Q: The target is ribonuclease VapC, a bacterial protein, and the binder is an antibody Fv with a heavy and a light chain. Every structure and every effect on binding discussed here is a model's plausible estimate; none has been measured. Residues are numbered sequentially along each chain.
Target: MIGLDTNVLARYYVADTADAESARQREAARRLIDSGAPLAVSKTALLELEWVMRGYYEFDPGRILRALRHLLALPYVEIEDRAAVEAALSHYESGLDFADAMHHAAYRQCRAMATFDDRRFARRAKRMGLTPPVVQPT
Starting binder: VH: QVQLVQSGAEVKKPGASVKVSCKASGYTSRFSIMHWVRQAPGQGLEWMGEIFDPLNKINYNEKFNTRVTMTRDTSTSTVYMELSSLRSEDTAVYYCVLTFKSLSGIRSDYWGQGTTVTVSS VL: DIQLTQSPSFLSASVGDRVTITCSASTSRNRREWYQQKPGKAPKLLIYTRDKLASGVPSRFSGSGSGTEFTLTISSLQPEDFATYYCHQSQAGNSTFGQGTKLEIK

Predicted starting complex, target first:
Amino acid sequence: MIGLDTNVLARYYVADTADAESARQREAARRLIDSGAPLAVSKTALLELEWVMRGYYEFDPGRILRALRHLLALPYVEIEDRAAVEAALSHYESGLDFADAMHHAAYRQCRAMATFDDRRFARRAKRMGLTPPVVQPT
Amino acid sequence: QVQLVQSGAEVKKPGASVKVSCKASGYTSRFSIMHWVRQAPGQGLEWMGEIFDPLNKINYNEKFNTRVTMTRDTSTSTVYMELSSLRSEDTAVYYCVLTFKSLSGIRSDYWGQGTTVTVSS
Amino acid sequence: DIQLTQSPSFLSASVGDRVTITCSASTSRNRREWYQQKPGKAPKLLIYTRDKLASGVPSRFSGSGSGTEFTLTISSLQPEDFATYYCHQSQAGNSTFGQGTKLEIK
């Protein structure tokens, strides 16, 4: 089983091949991911991939979501904490920041999630009825 | 605190090459971009290219064609910019610029002190 | 190739004036910056992501815009604001500065 780093995932999902090295790396990433070999993807790699696509390449959330869902749908790819990741993708589609959604899903067994981000995240979490509740430290 | 320290001033003949170094100190985010920007005397800013950290993706301004080569030495936290086939119009101050965003989305820009390159016949 | 055109290229104004500098792009992007540069110094970031104020920048500076145009506004000009201003637009692998606006006293 081979674990995938963010740069391999990014080369697979982002067609940025104007230079020879990027083209070579994309071809190598495609061969690996399309090989059918058993692959693993961590939650941290998913977080980094979303950031690369949103923060550097400025893809809209719909495009990013399609890429992440495609990755989760590959039958030979094992996703760390798949149930939490699937919940996070659902909340991301509803407008939550992806990191907030991933962290919140990881804390499902906690009585609350604490954050200083009360304007966007906490209000959205409350409106959506998310469990556990999101609170601000005092 | 992040600091960028560039190599010293250079005087070159037309047709030569110059290699400018930029060493970063202090802790930087994994998701950062190192740019090179130049400014000829009395002129505006000109973007030359960038290296995007997690992918080590290098992009060049097509204006320079293949005259610019950027490399990175992660063991020393140093980025290099080499400009070949120098012309008098390449006389400029060359800046390295590090940009990244914090976890809260606040953007930070750090500029090197600049390296003066003079190309004279 | 992406072009950024600043208007005006040169501006003369008095302390206390409200000043607006406009940047027009050939394409619409969200990542738009304004830089201030004084002679002999490296540029300083004022505004990023079109309208967000950089750390330590006075609130008299503001950014706005949509589509292919974005603006820098200085609400009440101070003596230290006389400088050259550059707009900047970036995307992965494509970054462009405007030609600059020199803001002079009087």
With that as the parent sequence, are light R31E (CDR-L1) and light A92Y (CDR-L3) tolerated together without loss of affinity?

A: Yes, tolerated, with predicted affinity about unchanged. In the parent sequence, light R31 forms a salt bridge with the target's E58 and its side chain hydrogen-bonds to the backbone of G55. Glutamate instead brings a like charge close to E58. Light Y92 still packs on the target's Y56 and Y57, as alanine did. Perhaps the larger aromatic offsets the lost charge pair, but the two mutations can't be separated. The parent stays.

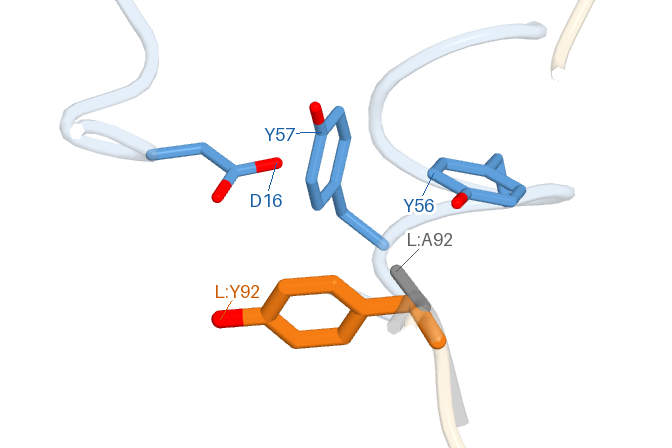
Close-up of light A92Y: old side chain gray, new one orange, and the target's D16, Y56 and Y57 blue. Throughout, dashed lines are the polar contacts of just the one model drawn; the text counts only contacts that most of the models share.

Q: Two mutations in CDR-H2 next: heavy F52L and heavy L55Y. Does the binder become less sticky toward the target?

A: Yes, less sticky, by prediction. Heavy F52 packs on the target's W51, V52 and Y56; leucine keeps only Y56. Heavy Y55 holds the old contacts with N7, A10 and V52 and adds packing and a hydrogen bond to Y57. A likely reason is the loss of aromatic surface against W51, though the pair leaves that unproven. The parent sequence is kept.

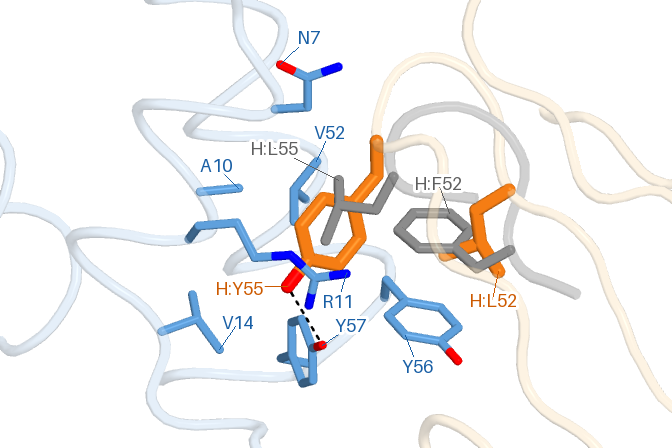
Close-up of heavy F52L and L55Y, with the target's N7, A10, R11, V14, V52, Y56 and Y57.

Q: Does combining heavy F52A with light R31P weaken or strengthen the grip on the target?

A: It weakens it, according to the model. Neither new residue is placed with confidence, so the contacts of heavy F52 with W51, V52 and Y56, and those of light R31 with G55 and E58, can't be counted on. Alanine is small and proline uncharged, so neither can replace what it removes. Which one costs more is unknown, and the parent sequence stands.

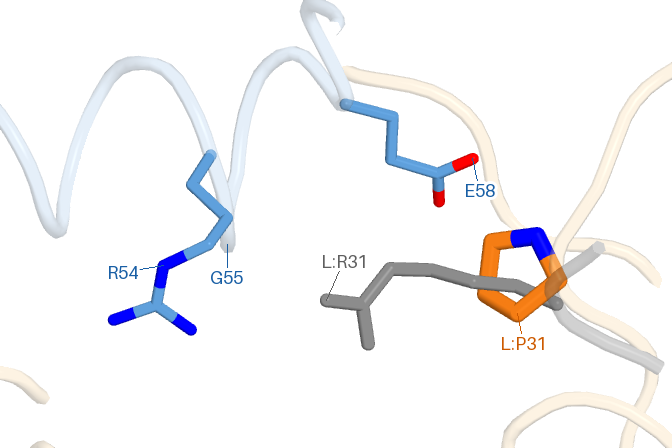
Close-up of light R31P, with the target's R54, G55 and E58.

Q: Is light R31K, on its own, likely to make the binder stickier?

A: No, likely unchanged. Light K31 still hydrogen-bonds to the backbone of the target's G55 and packs on E58, but the modelled salt bridge with E58 is gone. Since lysine keeps the positive charge and most of the contacts, a similar predicted affinity is unsurprising. The parent sequence doesn't change.

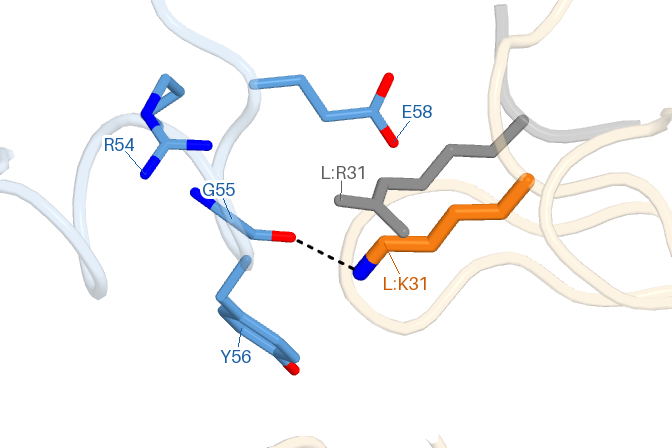
Close-up of light R31K, with the target's R54, G55, Y56 and E58.

Q: Suppose someone swapped in heavy F31W, in CDR-H1. Would that be an upgrade for binding?

A: No, a predicted downgrade. Heavy F31 packs on the target's E48 and W51, whereas the model can't settle where W31 goes. Tryptophan is also aromatic, so the bigger side chain may simply fit poorly; that is an inference from size alone. This was a single mutation, so the predicted loss belongs to it. Phenylalanine remains in the parent.

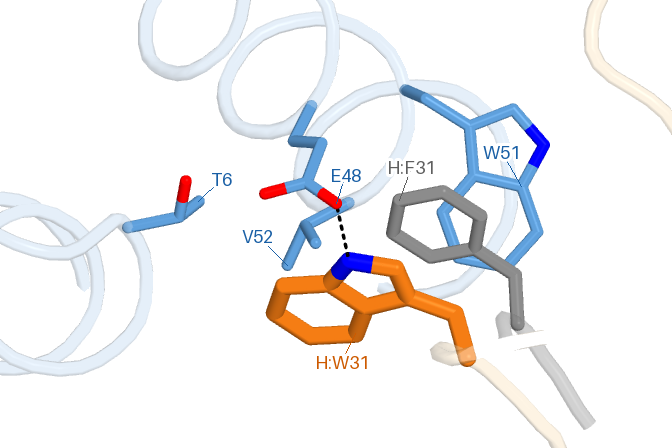
Close-up of heavy F31W, with the target's T6, E48, W51 and V52.

Q: Are heavy R30S (CDR-H1) and heavy L55Y (CDR-H2) tolerated together?

A: No, predicted affinity drops by a large margin. Heavy R30 forms a salt bridge with the target's E48, which uncharged serine cannot do. Heavy L55 packs on N7, A10 and V52. Neither replacement has a dependable position in the model. Losing the charge pair probably hurts, but the share due to each mutation is open. The parent sequence is retained.

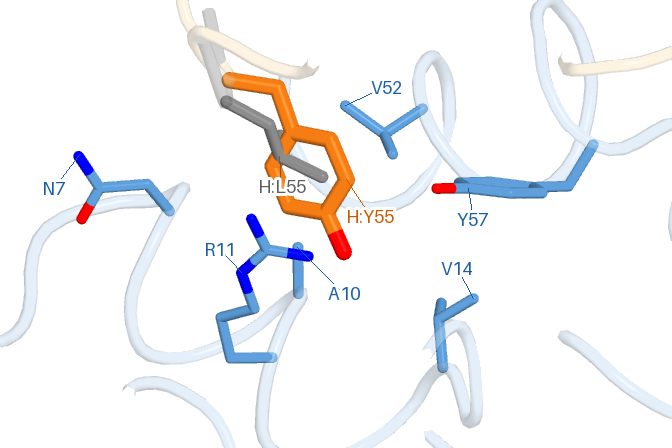
Close-up of heavy L55Y, with the target's N7, A10, R11, V14, V52 and Y57.

Q: Heavy K101 sits in CDR-H3 without a steady contact to the target. With K101F, does the binder become less sticky?

A: No, it is predicted to become stickier. Heavy F101 packs on the target's W51, where an aromatic partner is a natural match. Two hydrogen bonds also appear elsewhere: from the backbone of heavy S102 to W51, and from the backbone of light N30 to E58. As the only mutation, K101F accounts for the predicted gain, and it is carried into the new parent sequence.

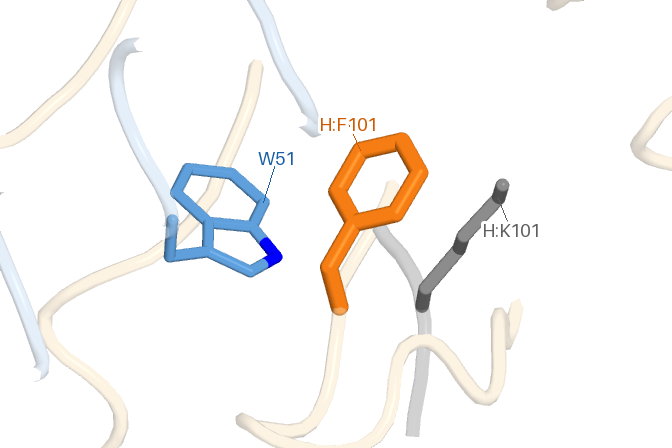
Close-up of heavy K101F, with the target's W51.

Q: On that parent, do heavy K57L (CDR-H2) and light R29S (CDR-L1) weaken or strengthen the grip?

A: They weaken it, in the prediction. Heavy K57 packs on the target's D16 and makes salt bridges with D16 and D19. Leucine turns to N7, A10 and R11 instead, and the whole binder shifts. Heavy R30 loses its salt bridges with D5 and E48 in the process. Light position 29 is only marginally near E58 either way. Losing positive charge beside acidic residues is the likely problem, though the mutations came as a pair. The parent stays as it was.

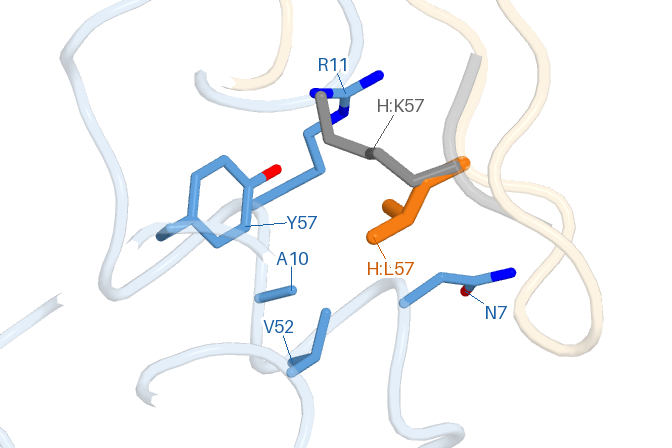
Close-up of heavy K57L, the old binder laid onto the new pose, with the target's N7, A10, R11, V52 and Y57.

Q: Are heavy L55V and light A92M likely to make the binder stickier?

A: No, likely much less sticky. Heavy L55 packs on the target's N7, A10, R11 and Y57; the shorter valine reaches only V52. Light M92 keeps Y56 and Y57 and adds D16. The hydrogen bond from the backbone of heavy S102 to W51 also disappears. Valine's smaller size may explain much of the predicted loss, but methionine isn't cleared. Neither mutation is kept.

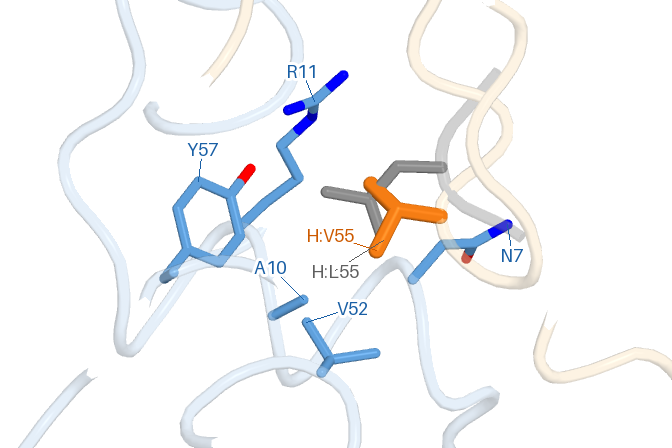
Close-up of heavy L55V, with the target's N7, A10, R11, V52 and Y57.

Q: Suppose heavy P54T (CDR-H2) and light Q91R (CDR-L3) were swapped in. An upgrade?

A: Yes, a predicted upgrade. Heavy P54 packs on the target's V52, while T54 packs on T6 and W51. Light Q91 is marginal near Y57, and R91 has no steady contact. Nearby, heavy K57 gains a hydrogen bond to S22 and heavy L55 gains packing on Y56 but loses A10. The contacts point more toward position 54, without proving it. Both mutations join K101F in the parent sequence.

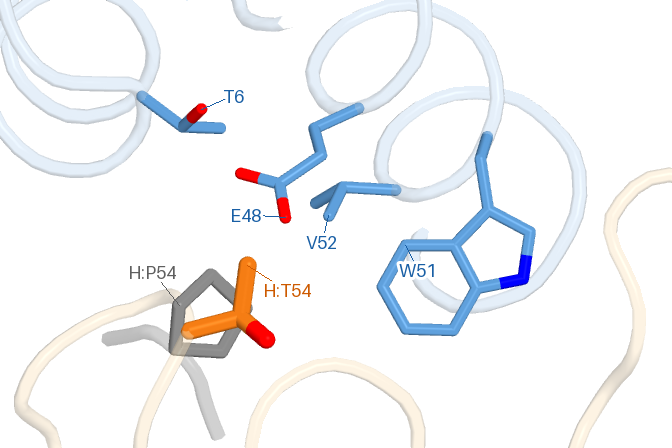
Close-up of heavy P54T, with the target's T6, E48, W51 and V52.

Q: Are heavy F52V and light R29K tolerated on this parent?

A: Yes, with computed affinity about the same. Heavy V52 keeps the target's Y56 but loses W51, and the salt bridge between light R31 and E58 goes too. In return, heavy R30 packs on E48 and heavy T54 on V52. These gains may balance the losses. Light K29, like arginine, only skirts E58. The parent sequence remains.

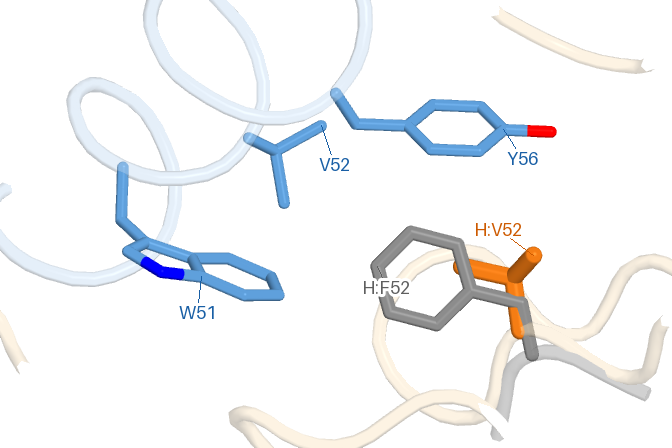
Close-up of heavy F52V, with the target's W51, V52 and Y56.

Q: With heavy F101H (CDR-H3) and light N30L (CDR-L1), does the binder become less sticky?

A: No, about equally sticky by prediction. Heavy H101 keeps both the packing on the target's W51 and the backbone hydrogen bond to it; histidine is aromatic too, which may be why. Light L30 loses the backbone hydrogen bond to E58, with no clear predicted cost in this pair. The parent keeps F101 and N30.

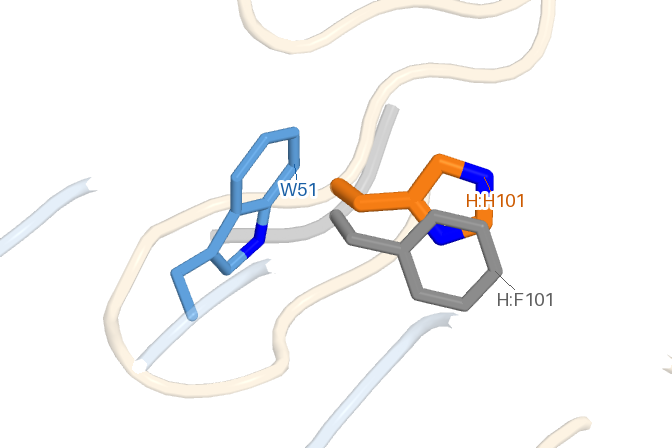
Close-up of heavy F101H, with the target's W51.

Q: Do heavy N56Y (CDR-H2) and heavy S102Y (CDR-H3) weaken or strengthen the grip?

A: They weaken it, the model suggests. Yet heavy Y56 still packs on the target's N7 and makes its backbone hydrogen bond to R11, and position 102 stays at the edge of W51. Elsewhere, heavy L103 loses R54 and A99, and light R31 loses its packing on E58. The contacts don't clearly explain the result. The parent sequence is unchanged.

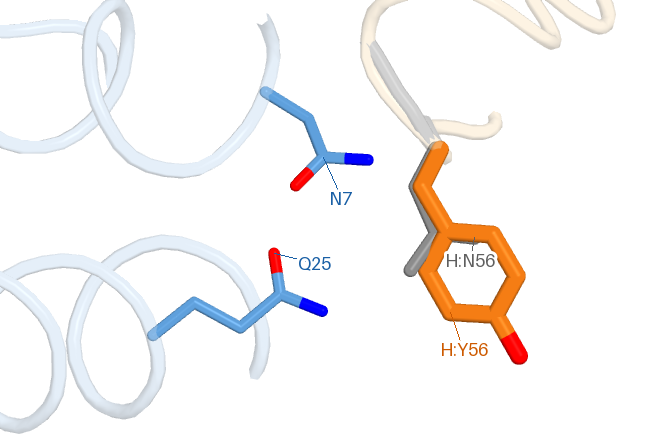
Close-up of heavy N56Y, with the target's N7 and Q25.

Q: Are heavy F52I and heavy G105R (CDR-H3) likely to make it stickier?

A: No, likely unchanged. Heavy I52 keeps the target's Y56 but not W51. Heavy R105 packs on D97 and forms a salt bridge with it, as opposite charges allow, while heavy L103 loses W51 and R54. Gains and losses may cancel. Neither mutation enters the parent.

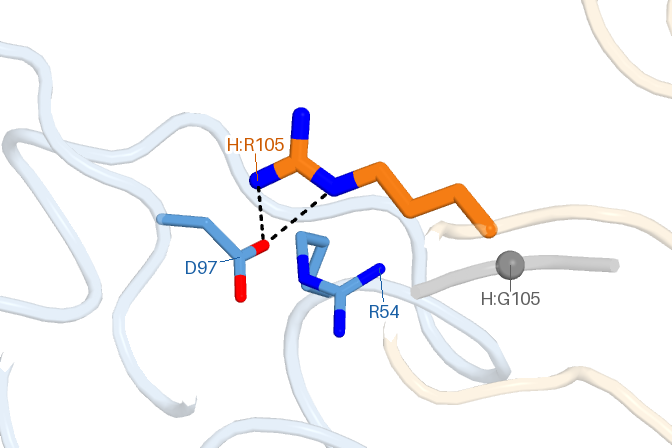
Close-up of heavy G105R, with the target's R54 and D97.

Q: Suppose heavy F31K and heavy T54L were swapped in. An upgrade?

A: Yes, a predicted upgrade. Heavy K31 packs on the target's E48 as well as W51, and L54 adds V52 to T6 and W51. Lysine's charge suits E48, and leucine is more hydrophobic than threonine; either could help. Heavy L103 loses R54 and A99, and light R31 loses its packing on E58, the same losses seen in the N56Y and S102Y mutant, so they don't decide the outcome. Both mutations are adopted.

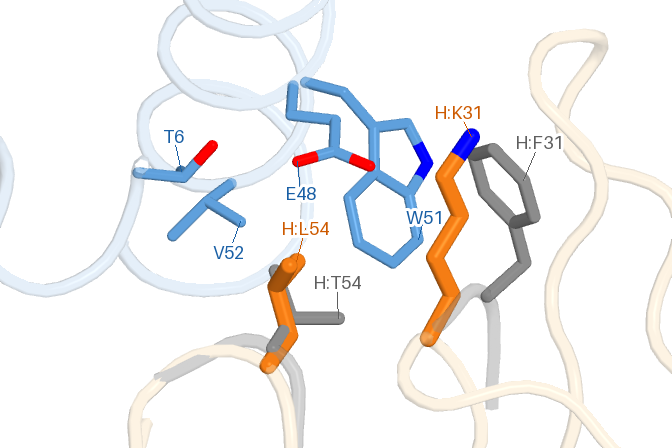
Close-up of heavy F31K and T54L, with the target's T6, E48, W51 and V52.

Q: Which sequence is best overall?

A: This last mutant, predicted to bind far better than the starting binder. It carries heavy F31K, P54L and K101F, plus light Q91R.
Best design: VH: QVQLVQSGAEVKKPGASVKVSCKASGYTSRKSIMHWVRQAPGQGLEWMGEIFDLLNKINYNEKFNTRVTMTRDTSTSTVYMELSSLRSEDTAVYYCVLTFFSLSGIRSDYWGQGTTVTVSS VL: DIQLTQSPSFLSASVGDRVTITCSASTSRNRREWYQQKPGKAPKLLIYTRDKLASGVPSRFSGSGSGTEFTLTISSLQPEDFATYYCHQSRAGNSTFGQGTKLEIK

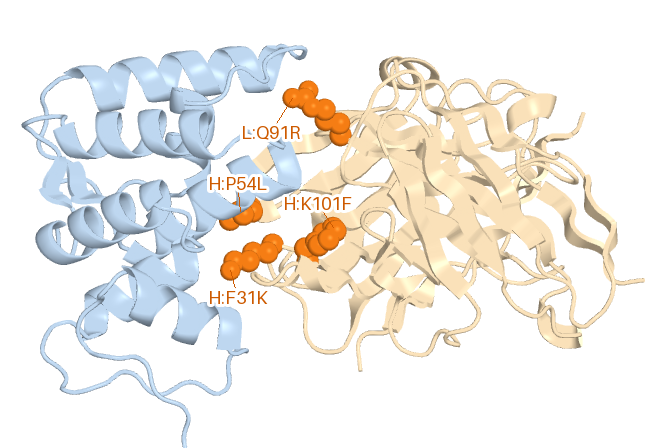
The whole final complex, target pale blue and binder pale orange, with side chains that differ from the start as orange spheres.

Q: What does this target want from a binder?

A: The predictions favor hydrophobic side chains around the target's W51, V52 and Y56, framed by positive charge.

At heavy 101, an aromatic is favored: phenylalanine gains alone, and histidine is tolerated in a pair. Heavy 54 appears to suit leucine. Heavy 55 is best left as leucine, since tyrosine and valine appear only in weaker mutants, always with a partner. Heavy 52 is looser: valine and isoleucine pass in pairs, while leucine and alanine occur in pairs that lose.

For charge, keep heavy K57 near D16 and D19, and heavy R30 near D5 and E48; their replacements fare badly, though never tested alone. At heavy 31, lysine looks suitable beside E48, while tryptophan is the one to avoid.

On the light chain, A92 packs on Y56 and Y57; tyrosine is tolerated there in a pair, and methionine is doubtful. Light 31 is forgiving: lysine alone changes little, so its salt bridge with E58 seems dispensable. Heavy N56 and S102 are safer without tyrosine, at least not both at once.